Q: How does a binder grip a surface that mixes charged arginines and glutamates with greasy side chains? The target is an NAD(P)-dependent oxidoreductase from Thalassospira, and the binder is a nanobody.

Target: MRNKPVIGFIGLGLMGHGMAKNILEGGYELWVRGRSNRTPIEDLVSMGAKEAINPKQLAEVCDIIHICLSNAPQIEVIMRSQYGILAAAKPGLIVVDTSTSDPDMTKRLAAQLRAKGGHFVDAPMAGTPAKAEAGQLSTMLGCDRDVLPHIRPVIACWAETITRIGETGEGHKMKLLMNFINLSYADLFSEATSLGAKVGIAPEKLREVISSSHIGQQVL

Starting nanobody: QVQLVESGGGLVQAGGSLRLSCTASGYDFSLLPFAWYRQAPGKERELVAAIFYSGRSNYADSVKGRFTISRDNTKNTVSLQMDSLKPEDTAVYYCNAQLDLEETGEDLYFWGQGTQVTVSS

The predicted pose of the binder on its target:
């Protein structure tokens, strides 16, 4: 019986390349599917990754497939097209969607994958491309409890903080809430800086006071 | 107009060899991947072998070590050398090229009309 799953990866952009590299360095057999930008694909192949011709081939050969794409329509195409993942999904296939996508789309795709005996996991992440290269991202998982032990070793290759939020879809919902909070802080701090300038307080002094006060931590 | 034209199919005894060829025209396929698929009666069309611009290839498990895919970008051709043929290899073989439709995230698949390969016992 195989101890390490075969891993697929779709989406080799600024974040995805580093994540895929860490999986490969973790000793997993890695299959990748790229698009027109060939540089990240050729880099991973030079390190021993294999390239799939379409997402259906990934589903045929892989046990766990990561998706790191920036928009919901592309994710739906990857999953539902004639040569998409669902066309060859088999019992036990796990799809890990690391994007920030529409929770309603996630629910529909999860149901379609479950009908084939597979499992859909939402795994939005936080961090920078440098953190992705270092294997130091954070991720918030929505998955079935019994799926977590199967994916945690692979996710630990690219993430240092792994938190299960709840069932499939709840990871994306938590990410949306965190994004809302972060944007609201940015707006609030920008407004405070502008008001400070009008009353003669330098932006540097305001930042000093905010930083030392732990104001964000107290509100939570 | 995009065309993919296969040749080289036929009847062969088990253990024999065939070489399929596919010529692409009507588009610049020099940087696009090519593949061979096959479809036996009552079965779904399945990937047999794929080849990328670089010459890198992969194969279905059922044909590894027996089939070799190759391409010649100067002639826009892709070939499939099939050795040690088995009756299970009997199928219509289709040449395929893929074009990345970046706007939609879809791939556009171009197909030939197919060539019959029959392997007798």
């Amino acid at each position: 019986m195989r101890n390490k799953p075969v891993i697929g990866f779709i989406g080799l952009g600024l974040m995805g390349h580093g994540m895929a590299k860490n999986i490969l360095e973790g000793g997993y057999e890695l299959w990748v599917r790229g698009r027109s930008n060939r540089t990240p694909i050729e880099d991973l192949v030079s390190m021993g990754a294999k390239e799939a011709i379409n997402p259906k081939q990934l589903a045929e050969v892989c046990d766990i497939i990561h998706i790191c794409l920036s928009n919901a329509p592309q994710i739906e195409v990857i999953m539902r097209s004639q040569y998409g993942i669902l066309a060859a999904a088999k019992p036990g296939l796990i799809v890990v969607d690391t994007s920030t996508s529409d929770p309603d789309m996630t629910k529909r795709l999860a149901a379609q994958l479950r009908a084939k005996g597979g499992h859909f996991v939402d795994a939005p992440m936080a961090g920078t491309p440098a953190k992705a290269e270092a294997g130091q991202l954070s991720t918030m998982l929505g998955c079935d409890r019994d799926v977590l032990p199967h994916i945690r070793p692979v996710i630990a290759c690219w993430a240092e903080t792994i938190t299960r939020i709840g069932e499939t879809g709840e990871g994306h919902k938590m990410k949306l809430l965190m994004n809302f909070i972060n944007l609201s802080y940015a707006d609030l701090f920008s407004e405070a800086t502008s008001l400070g300038a009008k009353v003669g307080i330098a932006p540097e002094k305001l930042r000093e006071v905010i930083s030392s006060s732990h104001i964000g931590q107290q509100v939570l | 107009q995009v065309q993919l034209v296969e040749s080289g199919g036929g009847l062969v005894q088990a253990g024999g060899s065939l070489r399929l060829s596919c010529t692409a025209s009507g588009y610049d396929f020099s940087l696009l991947p090519f593949a061979w698929y096959r479809q036996a009666p009552g079965k779904e069309r399945e990937l047999v072998a794929a080849i990328f611009y670089s010459g890198r290839s992969n194969y279905a498990d059922s044909v590894k070590g027996r089939f070799t895919i190759s391409r010649d970008n100067t002639k826009n051709t892709v070939s499939l050398q099939m050795d040690s043929l088995k009756p299970e290899d009997t199928a219509v073989y289709y040449c395929n090229a893929q074009l990345d439709l970046e706007e939609t995230g879809e791939d556009l698949y171009f197909w030939g009309q197919g060539t019959q390969v029959t392997v007798s016992s």

A: In general, it must cover nonpolar patches while giving buried polar groups a partner. Every structure and outcome here is predicted, with no binding measurements behind it. Numbering runs sequentially along each chain, not by an antibody scheme.

Q: What does F34→P + L101→K do to the nanobody?

A: It greatly underperforms the start in silico. F34 in CDR1 grazes target I53, and L101 in CDR3 grazes target R35, but the mutant cannot be placed reliably. Proline may disrupt the strand at 34, though neither substitution is tested alone.

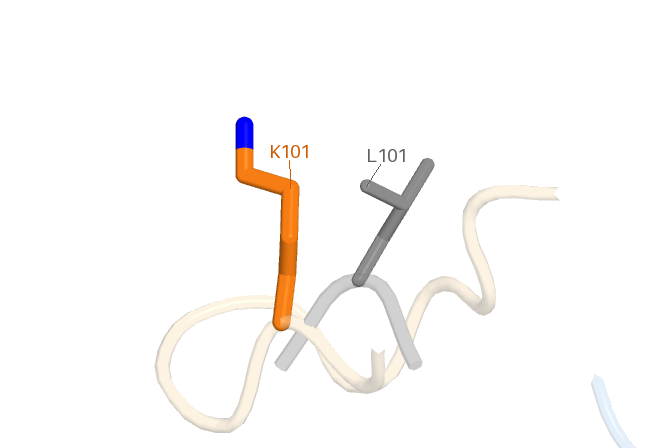
L101→K, old side chain gray and new orange, with no target residue (blue in other close-ups) near enough to draw. Here and below, any dashes link polar atoms that lie close in one sampled model; the text counts only contacts that most of the models share.

Q: And Q98→V + E103→D, in CDR3?

A: This mutant outperforms the start in silico and becomes the current lead. Q98 hydrogen-bonds to the backbone of target I53, whereas valine nestles against that residue, plausibly suiting its hydrocarbon side chain. Position 103 has no lasting contact either way, and binder D100 gains a hydrogen bond to the target's S36 backbone. Either substitution could contribute.

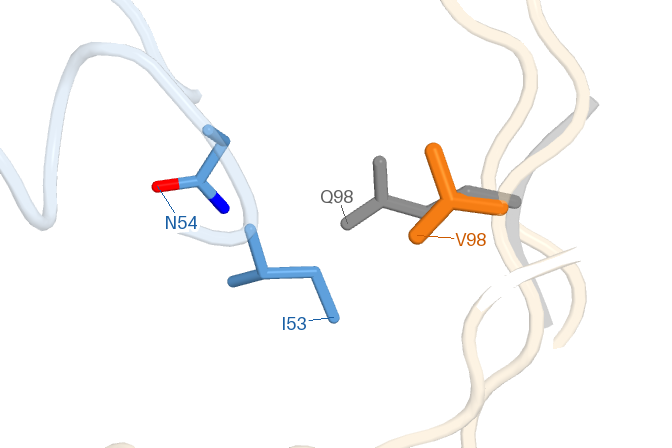
Q98→V beside target I53 and N54.

Q: How does F52→Y + N96→S fare?

A: It underperforms the current lead in silico. F52 in CDR2 lies against target E51, A52 and I53; tyrosine hydrogen-bonds to their backbone but loses the packing with A52. In CDR3, serine drops N96's faint contact with target I53. The new bonds may not repay the cost of removing water from a hydroxyl.

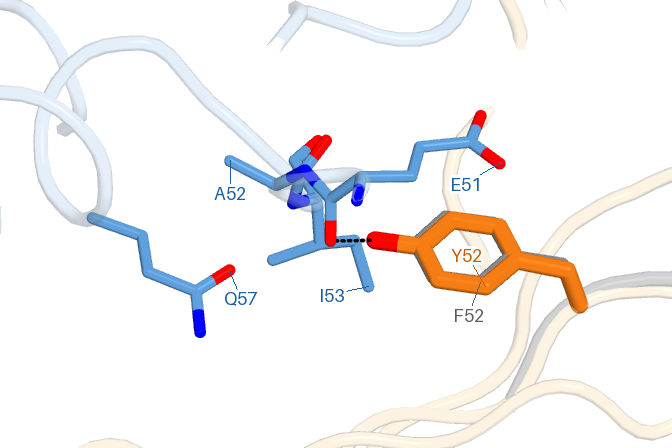
F52→Y with target E51, A52, I53 and Q57.

Q: What about A35→D + F52→V?

A: In silico it underperforms badly, with no dependable placement. A35 in CDR1 brushes target I53, so aspartate may put charge in greasy surroundings, while valine may be too short to cover target E51 through I53 as F52 does.

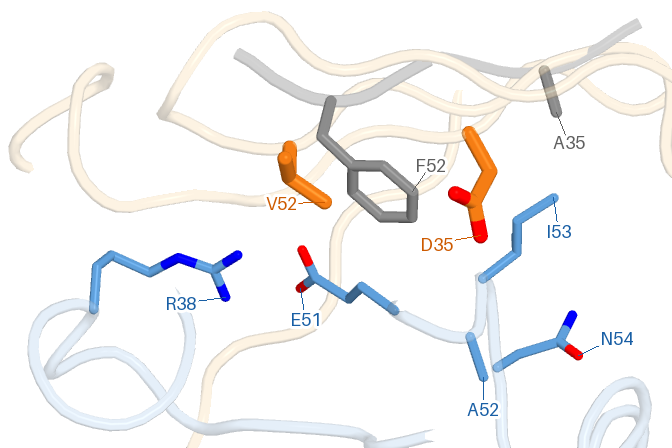
F52→V and A35→D near target R38, E51, A52, I53 and N54.

Q: What happens with Y109→F?

A: It underperforms by a wide margin in silico. This CDR3 ring still meets target Y83, but without the hydroxyl it loses its hydrogen bond to target N54. That loss may matter in this design, despite a new bond from the binder's G105 backbone to target R35.

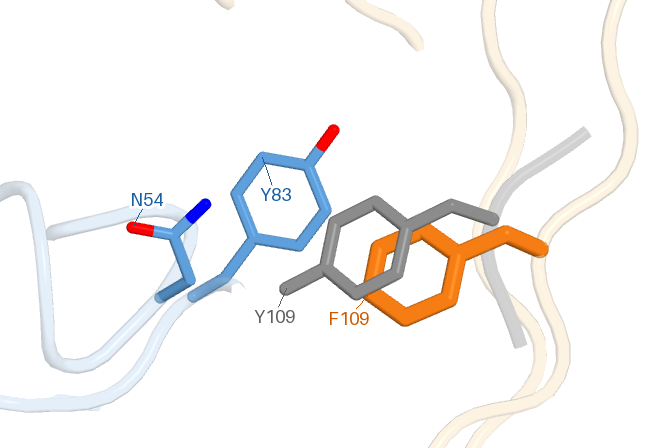
Y109→F with target N54 and Y83.

Q: And Y53→P, in CDR2?

A: Proline outperforms tyrosine in silico and joins the current lead. Y53 rests against target R38, while P53 has no persistent contact here, so the contacts do not explain the gain. Binder Y109 also loses its bond to target N54, suggesting that this bond alone cannot explain the Y109→F result.

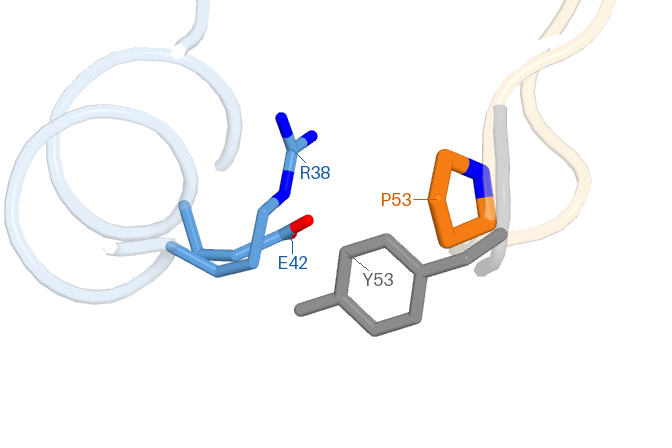
Y53→P near target R38 and E42.

Q: What comes of F52→W + G105→D?

A: The pair heavily underperforms in silico and yields no trustworthy complex. Tryptophan may crowd F52's seat on target E51 through I53. G105 in CDR3 skims target R33, R35, Q74, V77 and I78, a partly nonpolar area where burying a carboxylate could be costly.

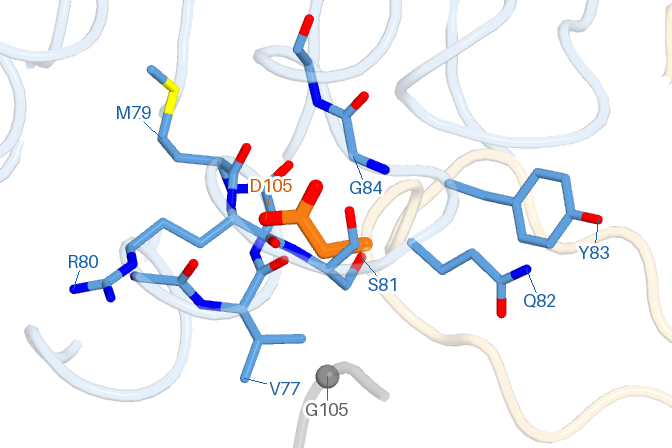
G105→D laid onto the earlier design's pose, with target residues including V77, I78 and Y83.

Q: How about E102→T + D103→P, in CDR3?

A: This one underperforms in silico. E102 lies against target S36 and hydrogen-bonds to its side chain and backbone; T102 instead bonds through its own backbone to target R35. P103 turns a glancing contact with target Q74 into a backbone hydrogen bond. Losing the hold on S36 plausibly outweighs these additions.

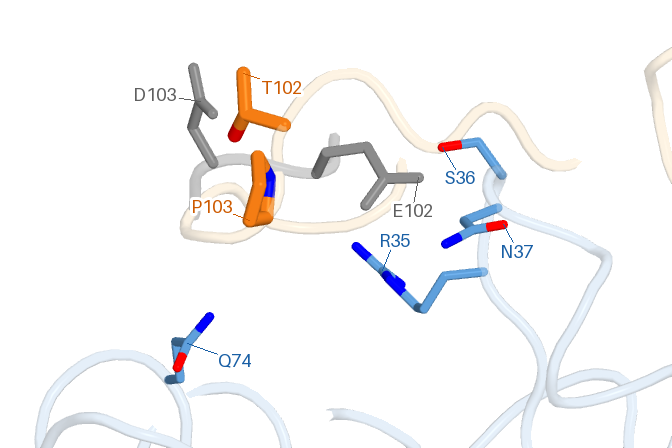
E102→T and D103→P with target R35, S36, N37 and Q74.

Q: And N58→S + V98→I?

A: It underperforms severely in silico. N58 in CDR2 contacts target W31 and hydrogen-bonds to target Q57 and the E51 backbone; the shorter serine keeps none of this. I98, like valine, meets target I53. Binder R56 gains a salt bridge to target E51 but approaches the like-charged R38. The lost asparagine network seems the likeliest cause, though it is not isolated.

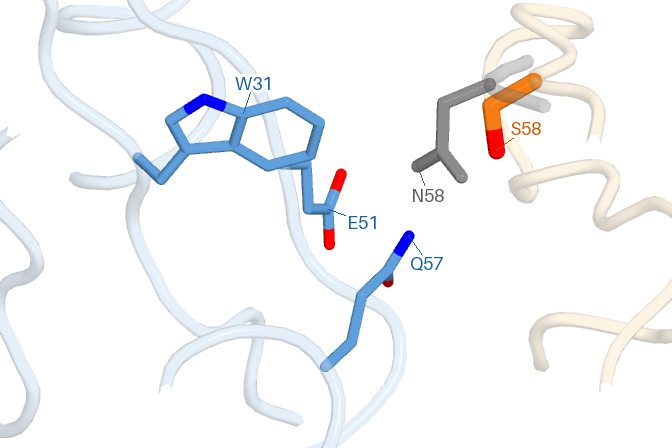
N58→S with target W31, E51 and Q57.

Q: What does D100→N + D103→L do?

A: In silico, the mutant underperforms the current lead. Neutral N100 stays against target R35 but loses aspartate's salt bridge to it and hydrogen bonds to target S36. Position 103 still only grazes target Q74. Binder E102 picks up a salt bridge to R35, apparently too little compensation.

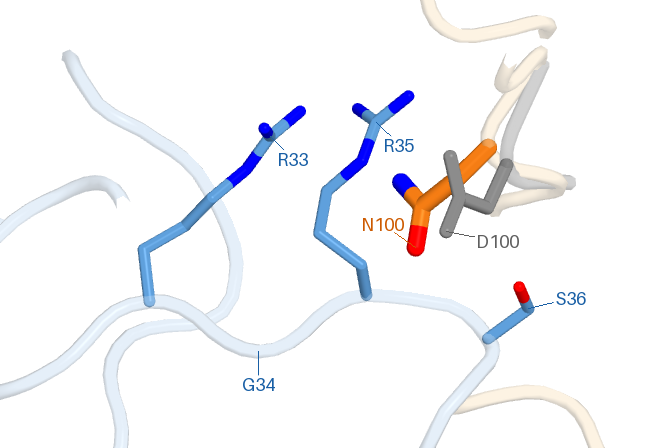
D100→N with target R33, G34, R35 and S36.

Q: What of A50→L + L101→Y?

A: It drastically underperforms in silico, and its placement is uncertain. A50 in CDR2 sits against target I53, where leucine may not fit. L101 bonds to target R35 through its backbone, which a bulky ring might shift.

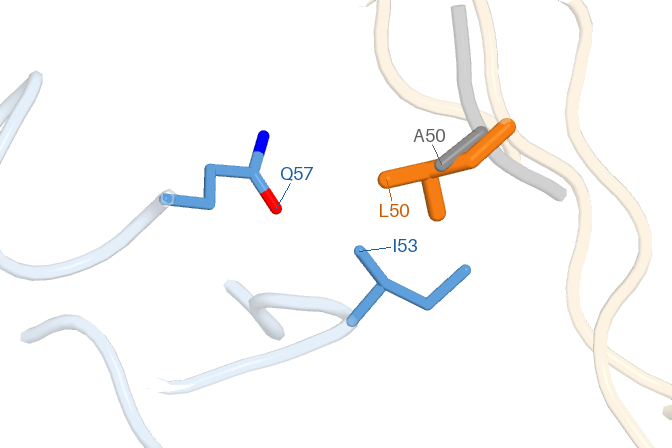
A50→L beside target I53 and Q57.

Q: And F52→V + D107→N?

A: This pair also underperforms sharply in silico, with no reliable arrangement on the target. D107 in CDR3 forms salt bridges with target R33 and R35, which asparagine cannot, and valine removes the ring covering target I53. Either loss could be responsible.

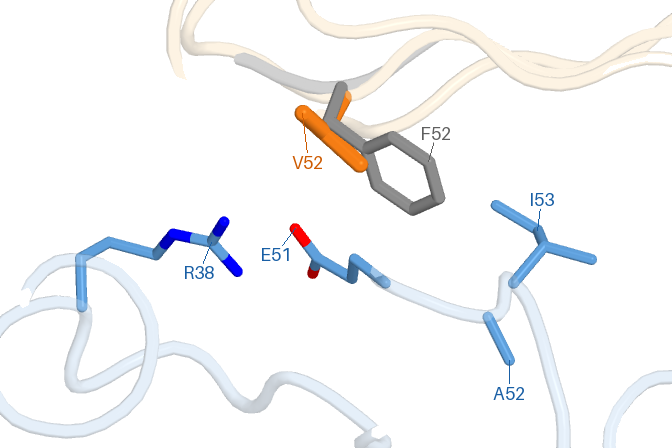
F52→V laid onto the earlier design's pose, with target R38, E51, A52 and I53.

Q: How does E102→W do?

A: Tryptophan greatly underperforms glutamate in silico. The hydrogen bonds to target S36 give way to faint contacts with target R35 and Q74, although binder Y109 regains its bond to target N54. Together with the threonine mutant, this suggests that 102 needs a polar side chain long enough to reach S36.

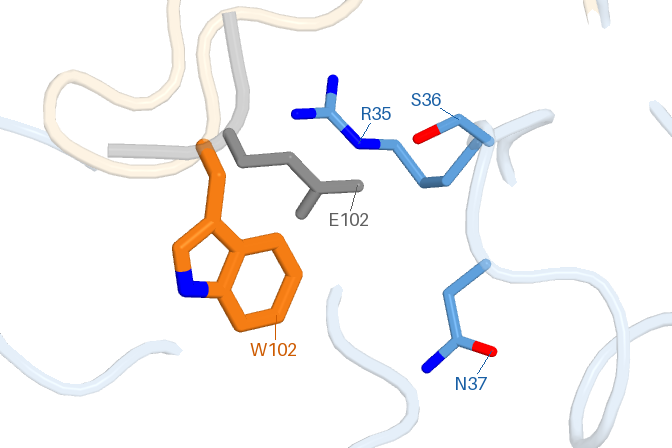
E102→W near target R35, S36 and N37.

Q: What about D100→P + G105→W?

A: The mutant outperforms the current lead in silico and replaces it. Where glycine only skims the surface, W105 settles against target I10, G11, G34, R35, L69, Q74 and I78. P100 gives up the salt bridge to target R35 and the bonds to S36, keeping a light touch on R35. The broad indole contact may outweigh those losses, and proline may stiffen the loop, but their shares are unknown.

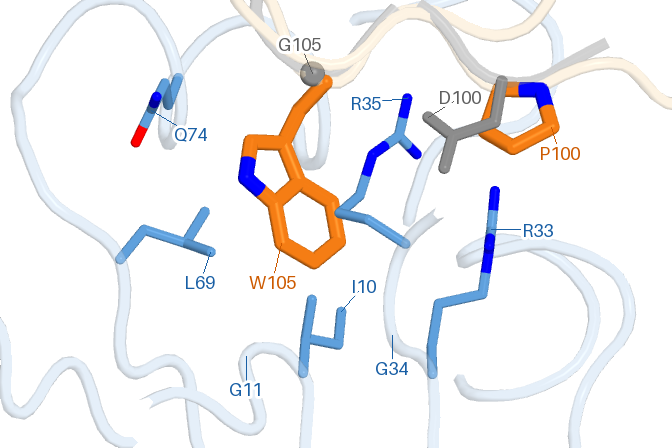
G105→W and D100→P with target I10, G11, R33, G34, R35, L69 and Q74.

Q: And L31→K, in CDR1?

A: It roughly ties the current lead in silico and is not kept. Neither side chain engages the target consistently, which may explain the indifference, though binder W105 loses contact with target G34.

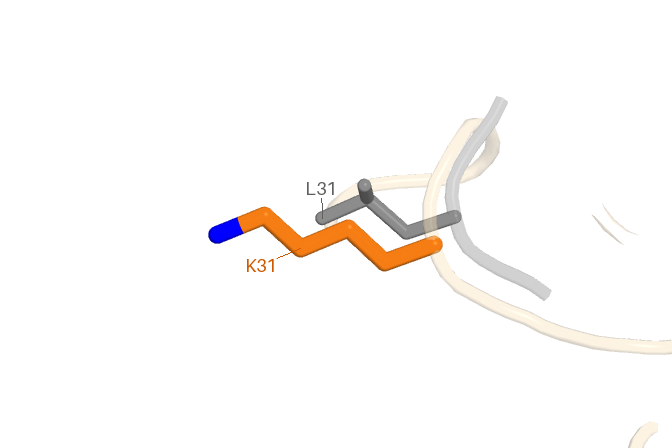
L31→K, with no target residue near enough to draw.

Q: Which design is best overall?

A: The one carrying Y53→P + Q98→V + D100→P + E103→D + G105→W. It far outperforms the start in silico, with a confidently predicted interface in which P53 now rests against target R38.

Its sequence: QVQLVESGGGLVQAGGSLRLSCTASGYDFSLLPFAWYRQAPGKERELVAAIFPSGRSNYADSVKGRFTISRDNTKNTVSLQMDSLKPEDTAVYYCNAVLPLEDTWEDLYFWGQGTQVTVSS

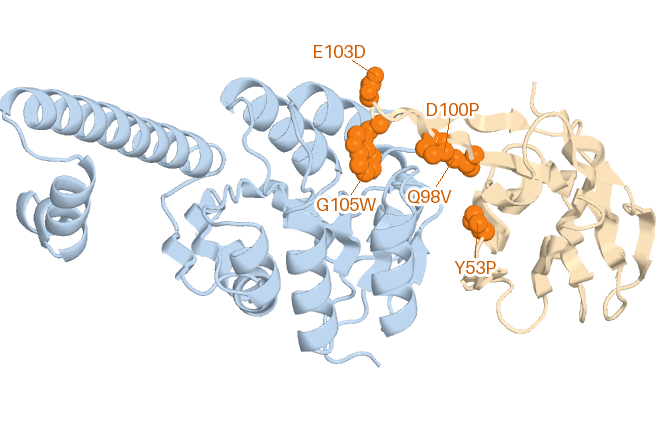
The whole final complex, target pale blue and binder pale orange, with side chains that differ from the start as orange spheres.

Q: So what does this target want from a binder?

A: The predictions favor a snug nonpolar collar around target I53, formed by binder P33, L47, A50, F52 and V98, with tryptophan at 105 reaching toward target I10, L69 and I78. Binder Y37, Y109 and W111 supply aromatic contacts to target Y83, and 109 does better as tyrosine than as phenylalanine.

For polar partners, they favor binder N58 against target Q57 and the E51 backbone, E102 against target S36, and acidic D107 against target R33 and R35. They disfavor tryptophan at 102. Less certainly, because the evidence comes from paired substitutions, they disfavor replacing F52, enlarging A50, shortening N58, neutralizing D107, or putting proline at 34 or aspartate at 35 or 105 in the binder.